Student: What is the target, and how does the starting design sit on it?

The target is a PqqD family protein from Pseudonocardia: MLSVQPKIVEGLDLNELDDGMVVFSESTDTVHHLNHTAAVVLQFCDGTHDADAIAGFVAAAFGLADPPVGATKDCLEALNRQGLVS

The starting binder is an antibody Fv: VH: QVHLVQSGSELKKPGASVKVSCKASGYSSTDYSIKWVRQAPGQGLEWMGWIDTKTEKPAYAQGFTGRFVFSLDTSVDTAFLEISSLKTEDTGIYYCATRPRRRKRRPQRSGNLFHVWGRGTLVTVSS VL: QSVLTQPPSASGTPGQSVNISCSGSSSNMVLVEVYWYQQLPGTAPKLLIYRNDERPSGVPDRFSGSKSDTSASLAISGLRSEDEADYYCATEDIIEPPGLFGGGTKLTVL

Co-folded model of the target and the binder:
Amino acid sequence: MLSVQPKIVEGLDLNELDDGMVVFSESTDTVHHLNHTAAVVLQFCDGTHDADAIAGFVAAAFGLADPPVGATKDCLEALNRQGLVS
Amino acid sequence: QVHLVQSGSELKKPGASVKVSCKASGYSSTDYSIKWVRQAPGQGLEWMGWIDTKTEKPAYAQGFTGRFVFSLDTSVDTAFLEISSLKTEDTGIYYCATRPRRRKRRPQRSGNLFHVWGRGTLVTVSS
Amino acid sequence: QSVLTQPPSASGTPGQSVNISCSGSSSNMVLVEVYWYQQLPGTAPKLLIYRNDERPSGVPDRFSGSKSDTSASLAISGLRSEDEADYYCATEDIIEPPGLFGGGTKLTVL
């Protein structure tokens, strides 16, 4: 279930790349590739920011005129569905 | 620069197995993934999935979670695609490709992102 | 997961311009990175455009990419006979599964 202030699940092995991030979950024995944007969203999932705040950070990071609130929420839901944030 | 050298064409009968190799050579880090792509005759490109060279864990696209196995032999920098219980519809060209991996972004023009592709391996499955 | 739609064919005459579209199934392409590949007959695909609009070294500037919230486009100006090829858009999706290709566009130069 996705928290109002999402936080990275503990015990993940995070490997930053030029084109995003590879995340390995030992508990589920699964590997995921996050694109560059999803990697940025994940970095702000420290349990202290809601989705609107994260969208604002994404806009600043990518030079977007408007915070991509809908897309950010979709990204957070995808991360949660894969067990990467809660 | 990484070069991907794929094994030669295969002619197989339905029900057999095939193992395609993809050897990385040249200057490189061990921190890159290998993607596999299928192209049936006269058809478009189809992502099959990928394997991470660090964790050695594969991930498969929908439709490729059964008879298809990605593996690595890191001692010789070689990725493998194995297809079991071959069907005639498995006929096609199978490409491997890298996704270059770095810890930080390179902003300069010489920092173009490369997606290095092998030349493809034709697998023909025919009675 | 989104579906990438491309026209199955396109054509132009030498010296003209052509655009090849690539549409997602939703308005959700804001955070998706689009790549374009050229496949000449009998060869492996070659990267033309990455991250929506960037060209690798060695790709002529007559190839350009653009992206909106819902679609992407490859523009080829000054068409040449050697541009006759199949063109694929692809995305790096947010997460799994691995990237998605459009169905491809066969470009004929008349």

Tutor: The structures, and each change's effect on binding, are computed rather than measured. Numbering is sequential along each chain. Binder residues carry VH or VL, and unprefixed residues are the target's.

VH CDR2 lies against the target's strands, with VH W50 on V22, V31, H32 and H33, while arginines in VH CDR3 pair with the loop residues D18 and D19. VL L31, VL I94 and VL I95 rest on the helices, and the VL CDR3 backbone hydrogen-bonds to N35. This is our first template, the design on which substitutions are made until a better one replaces it.

Student: What happens with VH D52Y, VH R99K and VH L113F?

Tutor: VH D52 grazes V22 and V31, VH R99 meets H33 and pairs with D19, and VH L113 has no lasting contact. The candidate is predicted to bind about as well, so the template stays. The tyrosine hydrogen-bonds to N15 and touches V22, the lysine keeps D19 but loses H33, and the phenylalanine reaches D18. Gains and losses may cancel.

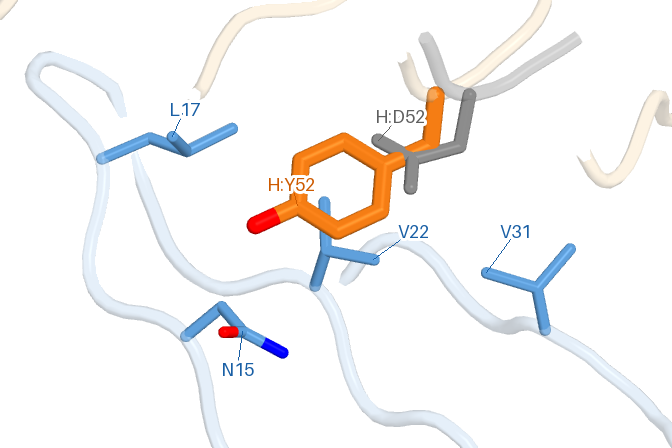
VH D52Y near N15, L17, V22 and V31, with the old side chain gray, the new one orange and target residues blue. Here and below, any dashes link polar atoms that lie close in one sampled model; a bond that most other predictions lack is treated as absent in the text.

Student: And VH K54R, VH R101Y and VL E96D?

Tutor: VH K54 hydrogen-bonds to N15, VH R101 lies on L17, and VL E96 on H32. This candidate is predicted to bind better and becomes the template. The pose shifts: VH R54 forms a salt bridge with D13 and touches F24, VH Y101 meets V22, and VL D96 hydrogen-bonds to H32 and the H33 backbone. Each looks chemically well matched, but none can be credited alone.

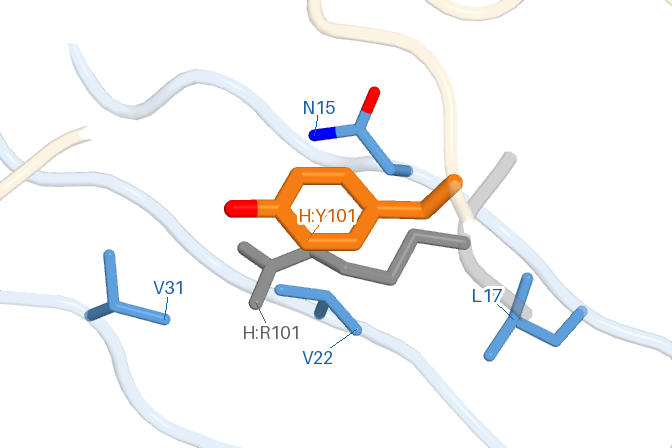
VH R101Y near N15, L17, V22 and V31, with the old binder laid onto the new pose.

Student: What about VH D52F?

Tutor: The aspartate now rests against V31. The candidate is expected to be a weaker binder. Phenylalanine still reaches only V31, while VL L31 loses P68 and its backbone bond to T37. The ring may nudge the binder out of position without finding new surface to cover.

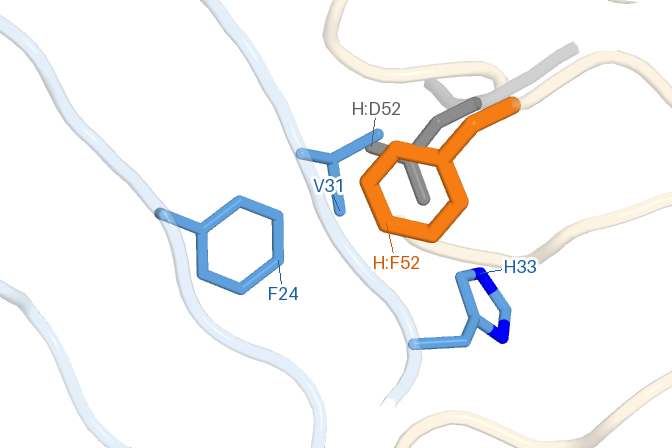
VH D52F beside F24, V31 and H33.

Student: How does VL D96Q fare?

Tutor: VL D96 hydrogen-bonds to H32 and the backbone of H33. With glutamine, the design is predicted to bind worse. Those bonds disappear, leaving a faint touch on H33. The shorter, acidic side chain probably suits this strand better.

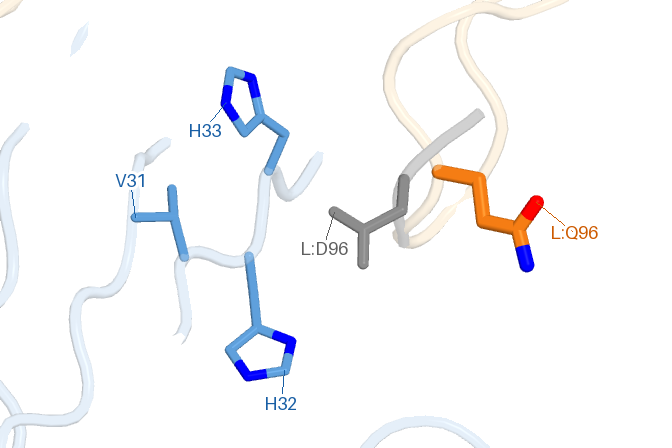
VL D96Q beside V31, H32 and H33.

Student: And VH S33V?

Tutor: The serine only brushes H33. Predicted binding is essentially unchanged, and the substitution is not kept. Valine sits more firmly against H33, but apparently that small contact adds little.

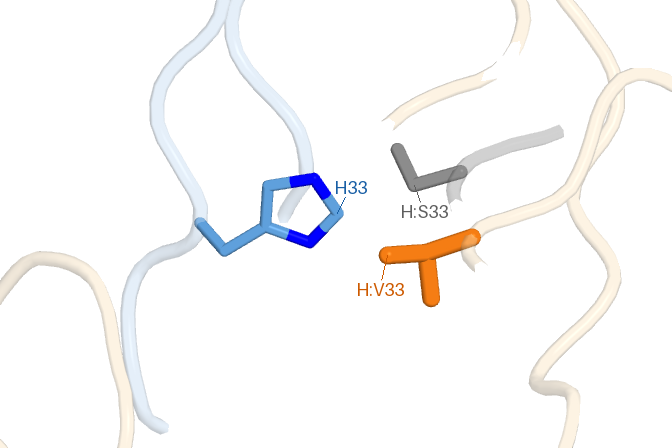
VH S33V next to the target's H33.

Student: What does VL I94L do?

Tutor: The isoleucine touches A38 and C75, and its backbone bonds to that of N35. The candidate is expected to be a stronger binder and is the new template. Leucine keeps all this and adds T37. Elsewhere, VL E33 reaches F62, and VH L113 meets L17 and D19. Moving the side chain's branch outward probably fits the helices better at the same size.

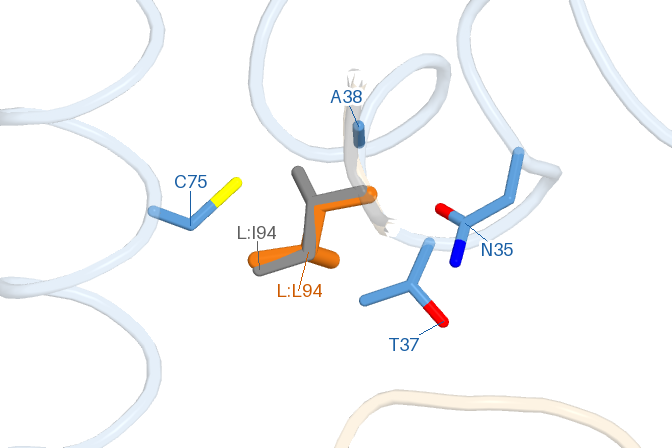
VL I94L among N35, T37, A38 and C75.

Student: What about VH N112D?

Tutor: VH N112 has no stable contact with the target. The candidate is about as likely to bind, by the model, so the template stands. Aspartate finds no partner either, which may be why the charge is tolerated.

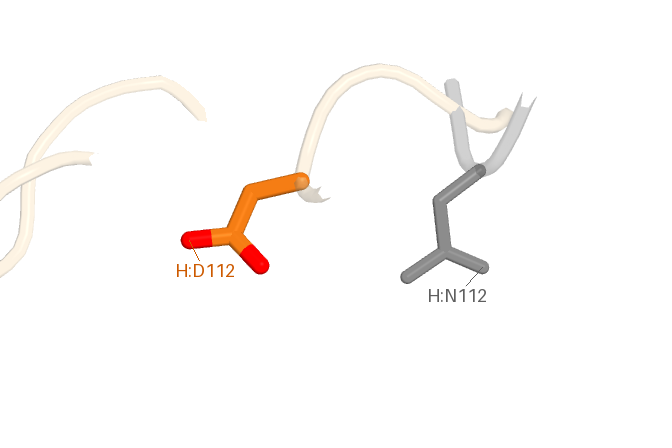
VH N112D, with the old binder laid onto the new pose and no target residue close enough to draw.

Student: And VH N112D together with VL D93G?

Tutor: VH N112 is unengaged, and VL D93 bonds through its backbone to N35. The pair is predicted to bind worse. Glycine keeps that bond and VH D112 skims D18, but VL I95 loses Q82. Since VH N112D alone is neutral, suspicion falls on the glycine, which may loosen the loop.

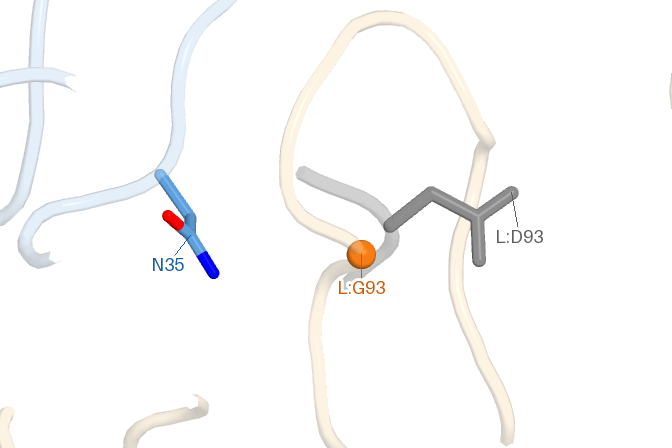
VL D93G beside N35.

Student: What comes of VL E33Q with VL V34I?

Tutor: VL E33 hydrogen-bonds to H36 and touches F62, while VL V34 has no regular contact. This candidate is more likely to bind, by the model, and both substitutions enter the template. VL Q33 stays against H36 and hydrogen-bonds to T37, VL L31 gains F62, and VL R51 gains H36. A neutral amide may suit this helix better, though VL I34, still out of contact, could help indirectly.

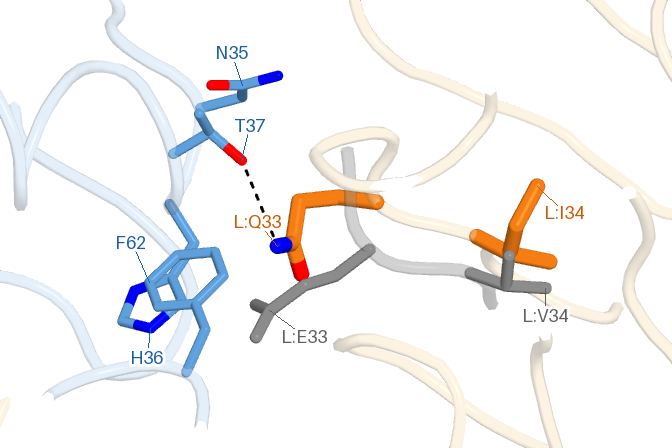
VL E33Q and VL V34I with N35, H36, T37 and F62.

Student: How about VL L31I and VL I95V?

Tutor: VL L31 nestles among T37, V58, F62, P68 and A71, and VL I95 among H32, A78, L79 and Q82. The result is expected to be a weaker binder. VL I31 loses V58, and VL V95 gains L34 but gives up H32 and L79. Both seem short of reach for these largely hydrophobic patches, though either could be responsible.

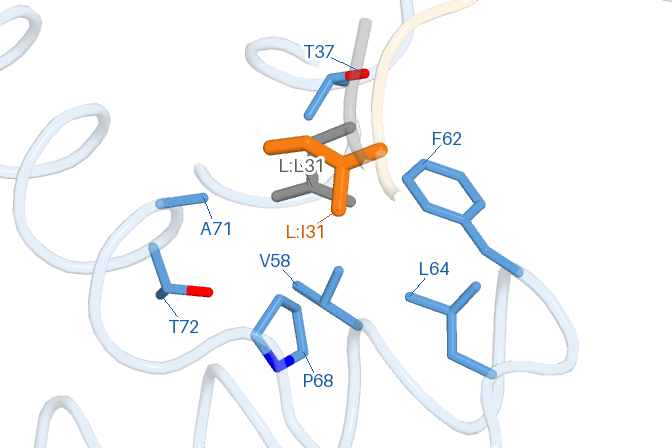
VL L31I among T37, V58, F62, P68, A71 and their neighbours.

Student: And VH D52Y, VH N112D and VH L113F?

Tutor: In this template VH D52 touches V31 and hydrogen-bonds to H33, VH N112 is free, and VH L113 lies against D19. The candidate is predicted to bind worse. Tyrosine keeps V31 without the H33 bond, VH D112 stays free, and phenylalanine merely grazes D18. VH W50 also leaves V31, so a poorer fit on the strands is a plausible cause.

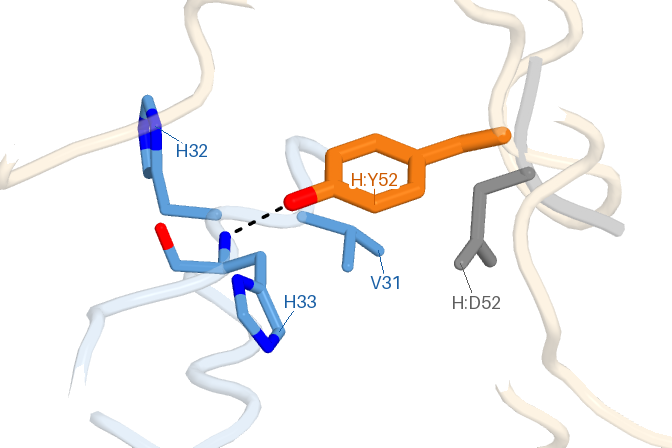
VH D52Y beside V31, H32 and H33.

Student: What of VH R99K, VH L113F and VL D93G?

Tutor: VH R99 rests on L17 and pairs with D19, VH L113 touches D19, and VL D93 now only brushes N35. This design is less likely to bind, by the model. Lysine keeps the salt bridge but loses L17, phenylalanine holds no contact, and glycine's backbone bonds to N35. Thinner packing or a more flexible loop could explain it.

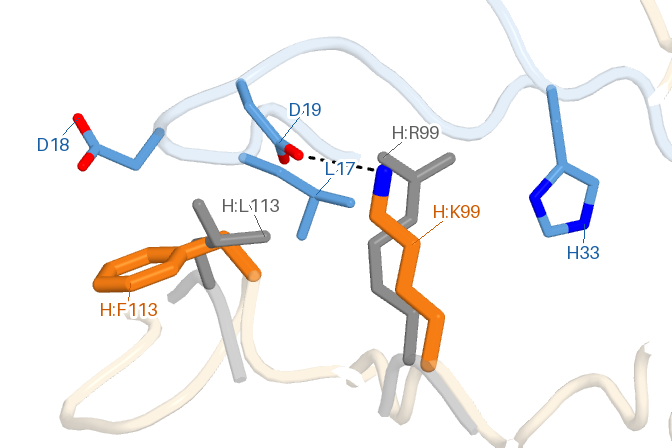
VH R99K and VH L113F with L17, D18, D19 and H33.

Student: What happens with VH D52Y, VH K57E and VH F114E?

Tutor: VH D52 meets V31 and H33, VH K57 forms a salt bridge with D29, and VH F114 has no settled contact. Binding is predicted to be similar, and the template remains. Neither glutamate engages the target, but tyrosine bonds to the H33 backbone, VH R99 bonds to H33, and VH R103 pairs with D13. These gains may offset losing D29 and the hold of VH W50 on V31 and H33.

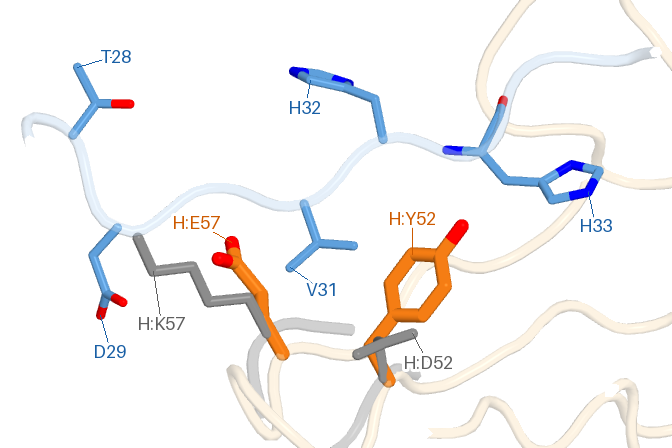
VH D52Y and VH K57E with T28, D29, V31, H32 and H33.

Student: And VH N112D, VL Q33H and VL D96G?

Tutor: VH N112 has no partner, VL Q33 meets H36 and T37, and VL D96 bonds to H32 and H33. The candidate is predicted to bind far worse. VH D112 remains unengaged, the histidine trades T37 for D19, and glycine retains only the backbone pairing with H33. Losing the VL D96 side chain probably matters, as VL D96Q suggests, but the histidine may contribute.

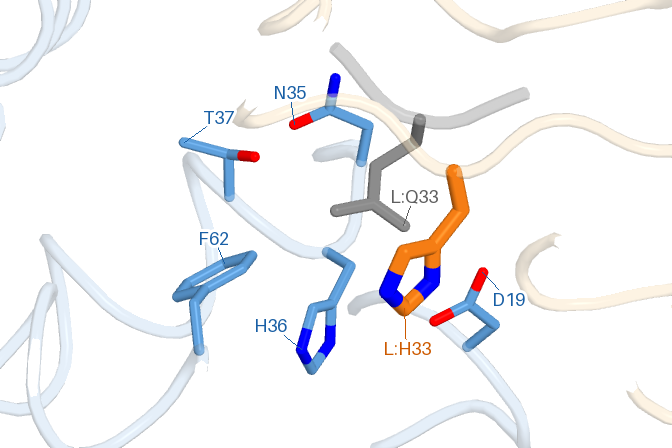
VL Q33H among D19, N35, H36, T37 and F62.

Student: How does VH D52Y fare with VL D93G?

Tutor: VH D52 touches V31 and bonds to H33, while VL D93 skims N35. This is expected to be a much weaker binder. Tyrosine lies on V31 and H33 without the hydrogen bond, and glycine's backbone bonds to N35. VH W50 loses V31, VH R54 loses D13 and VH R99 loses L17, suggesting a wider disturbance along the strands.

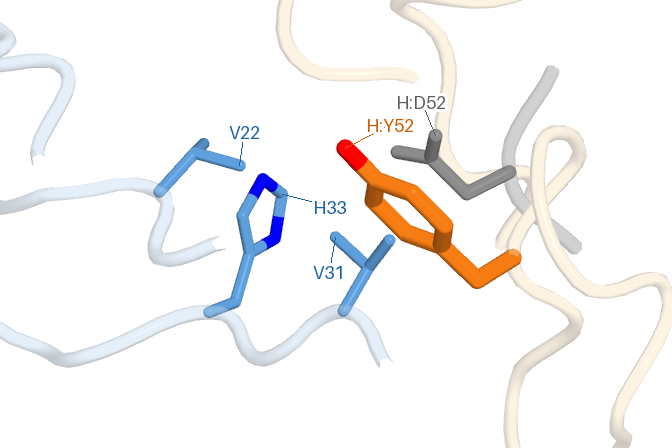
VH D52Y near V22, V31 and H33.

Student: And VH D52Y alone?

Tutor: Again the aspartate starts with V31 and H33. The candidate is predicted to bind worse. Tyrosine covers V22 and V31 but drops the H33 bond. As with phenylalanine, a ring seems to suit this spot less than a small polar group, although accompanying substitutions may sometimes compensate. The steeper fall when VL D93G is included suggests that glycine adds its own cost.

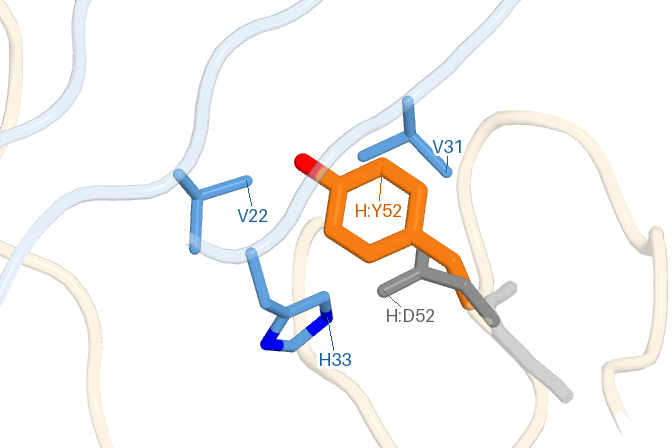
VH D52Y with V22, V31 and H33.

Student: What about VH P100L, VL L31F and VL D93E?

Tutor: VH P100 grazes L17, VL L31 sits among T37, V58, F62, P68 and A71, and VL D93 brushes N35. The candidate is less likely to bind, by the model. VH L100 and VL E93 remain marginal. Phenylalanine gains V41, T72 and C75 but loses F62, while VL L94 loses T37 and VL I95 loses H32. The ring may crowd its neighbours, or removing proline may relax its loop; the contacts cannot settle which.

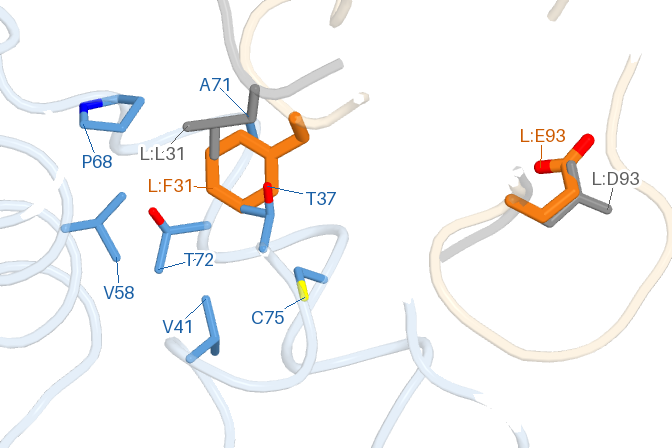
VL L31F and VL D93E with T37, V41, V58, P68, A71, T72 and C75.

Student: Which design comes out best overall?

Tutor: The template carrying VH K54R, VH R101Y, VL E33Q, VL V34I, VL I94L and VL E96D. It is predicted to bind far better than the start, with a confidently modelled interface.

Its sequence is: VH: QVHLVQSGSELKKPGASVKVSCKASGYSSTDYSIKWVRQAPGQGLEWMGWIDTRTEKPAYAQGFTGRFVFSLDTSVDTAFLEISSLKTEDTGIYYCATRPYRRKRRPQRSGNLFHVWGRGTLVTVSS VL: QSVLTQPPSASGTPGQSVNISCSGSSSNMVLVQIYWYQQLPGTAPKLLIYRNDERPSGVPDRFSGSKSDTSASLAISGLRSEDEADYYCATEDLIDPPGLFGGGTKLTVL

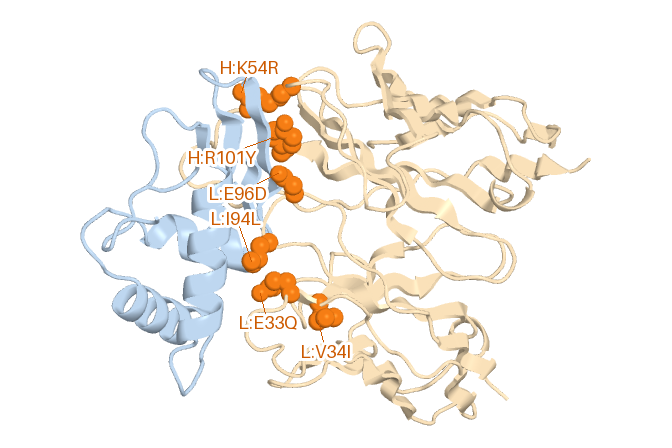
The final complex, with the target pale blue, the binder pale orange and side chains that differ from the start as orange spheres.

Student: So what does this target want from a binder?

Tutor: On the helices, the predictions favor aliphatic side chains of a particular shape: VL L31 reaching V58 and F62, VL L94 against T37, A38 and C75, and VL I95 against A78 and L79. Beside them they favor hydrogen bonds, from VL Q33 to T37, from the VL CDR3 backbone to N35, and from the short, acidic VL D96 to H32 and H33.

On the strands, the favored design places aromatic VH W50 and VH Y101 over V31 and V22, with small, polar VH D52 bonding to H33. Positive side chains meet the target's acids: VH R54 with D13, VH K57 with D29, VH R99 with D19 and VL R51 with D18. Single substitutions support VL L94, VL D96 and VH D52 most directly; the other preferences rest on grouped changes or contacts alone.

The predictions argue against aromatic rings in place of VH D52, glycine in place of VL D93, and giving up VL D96. More tentatively, they discourage reshaping VL L31 or shortening VL I95. A new contact is worth weighing against what the neighbouring residues lose.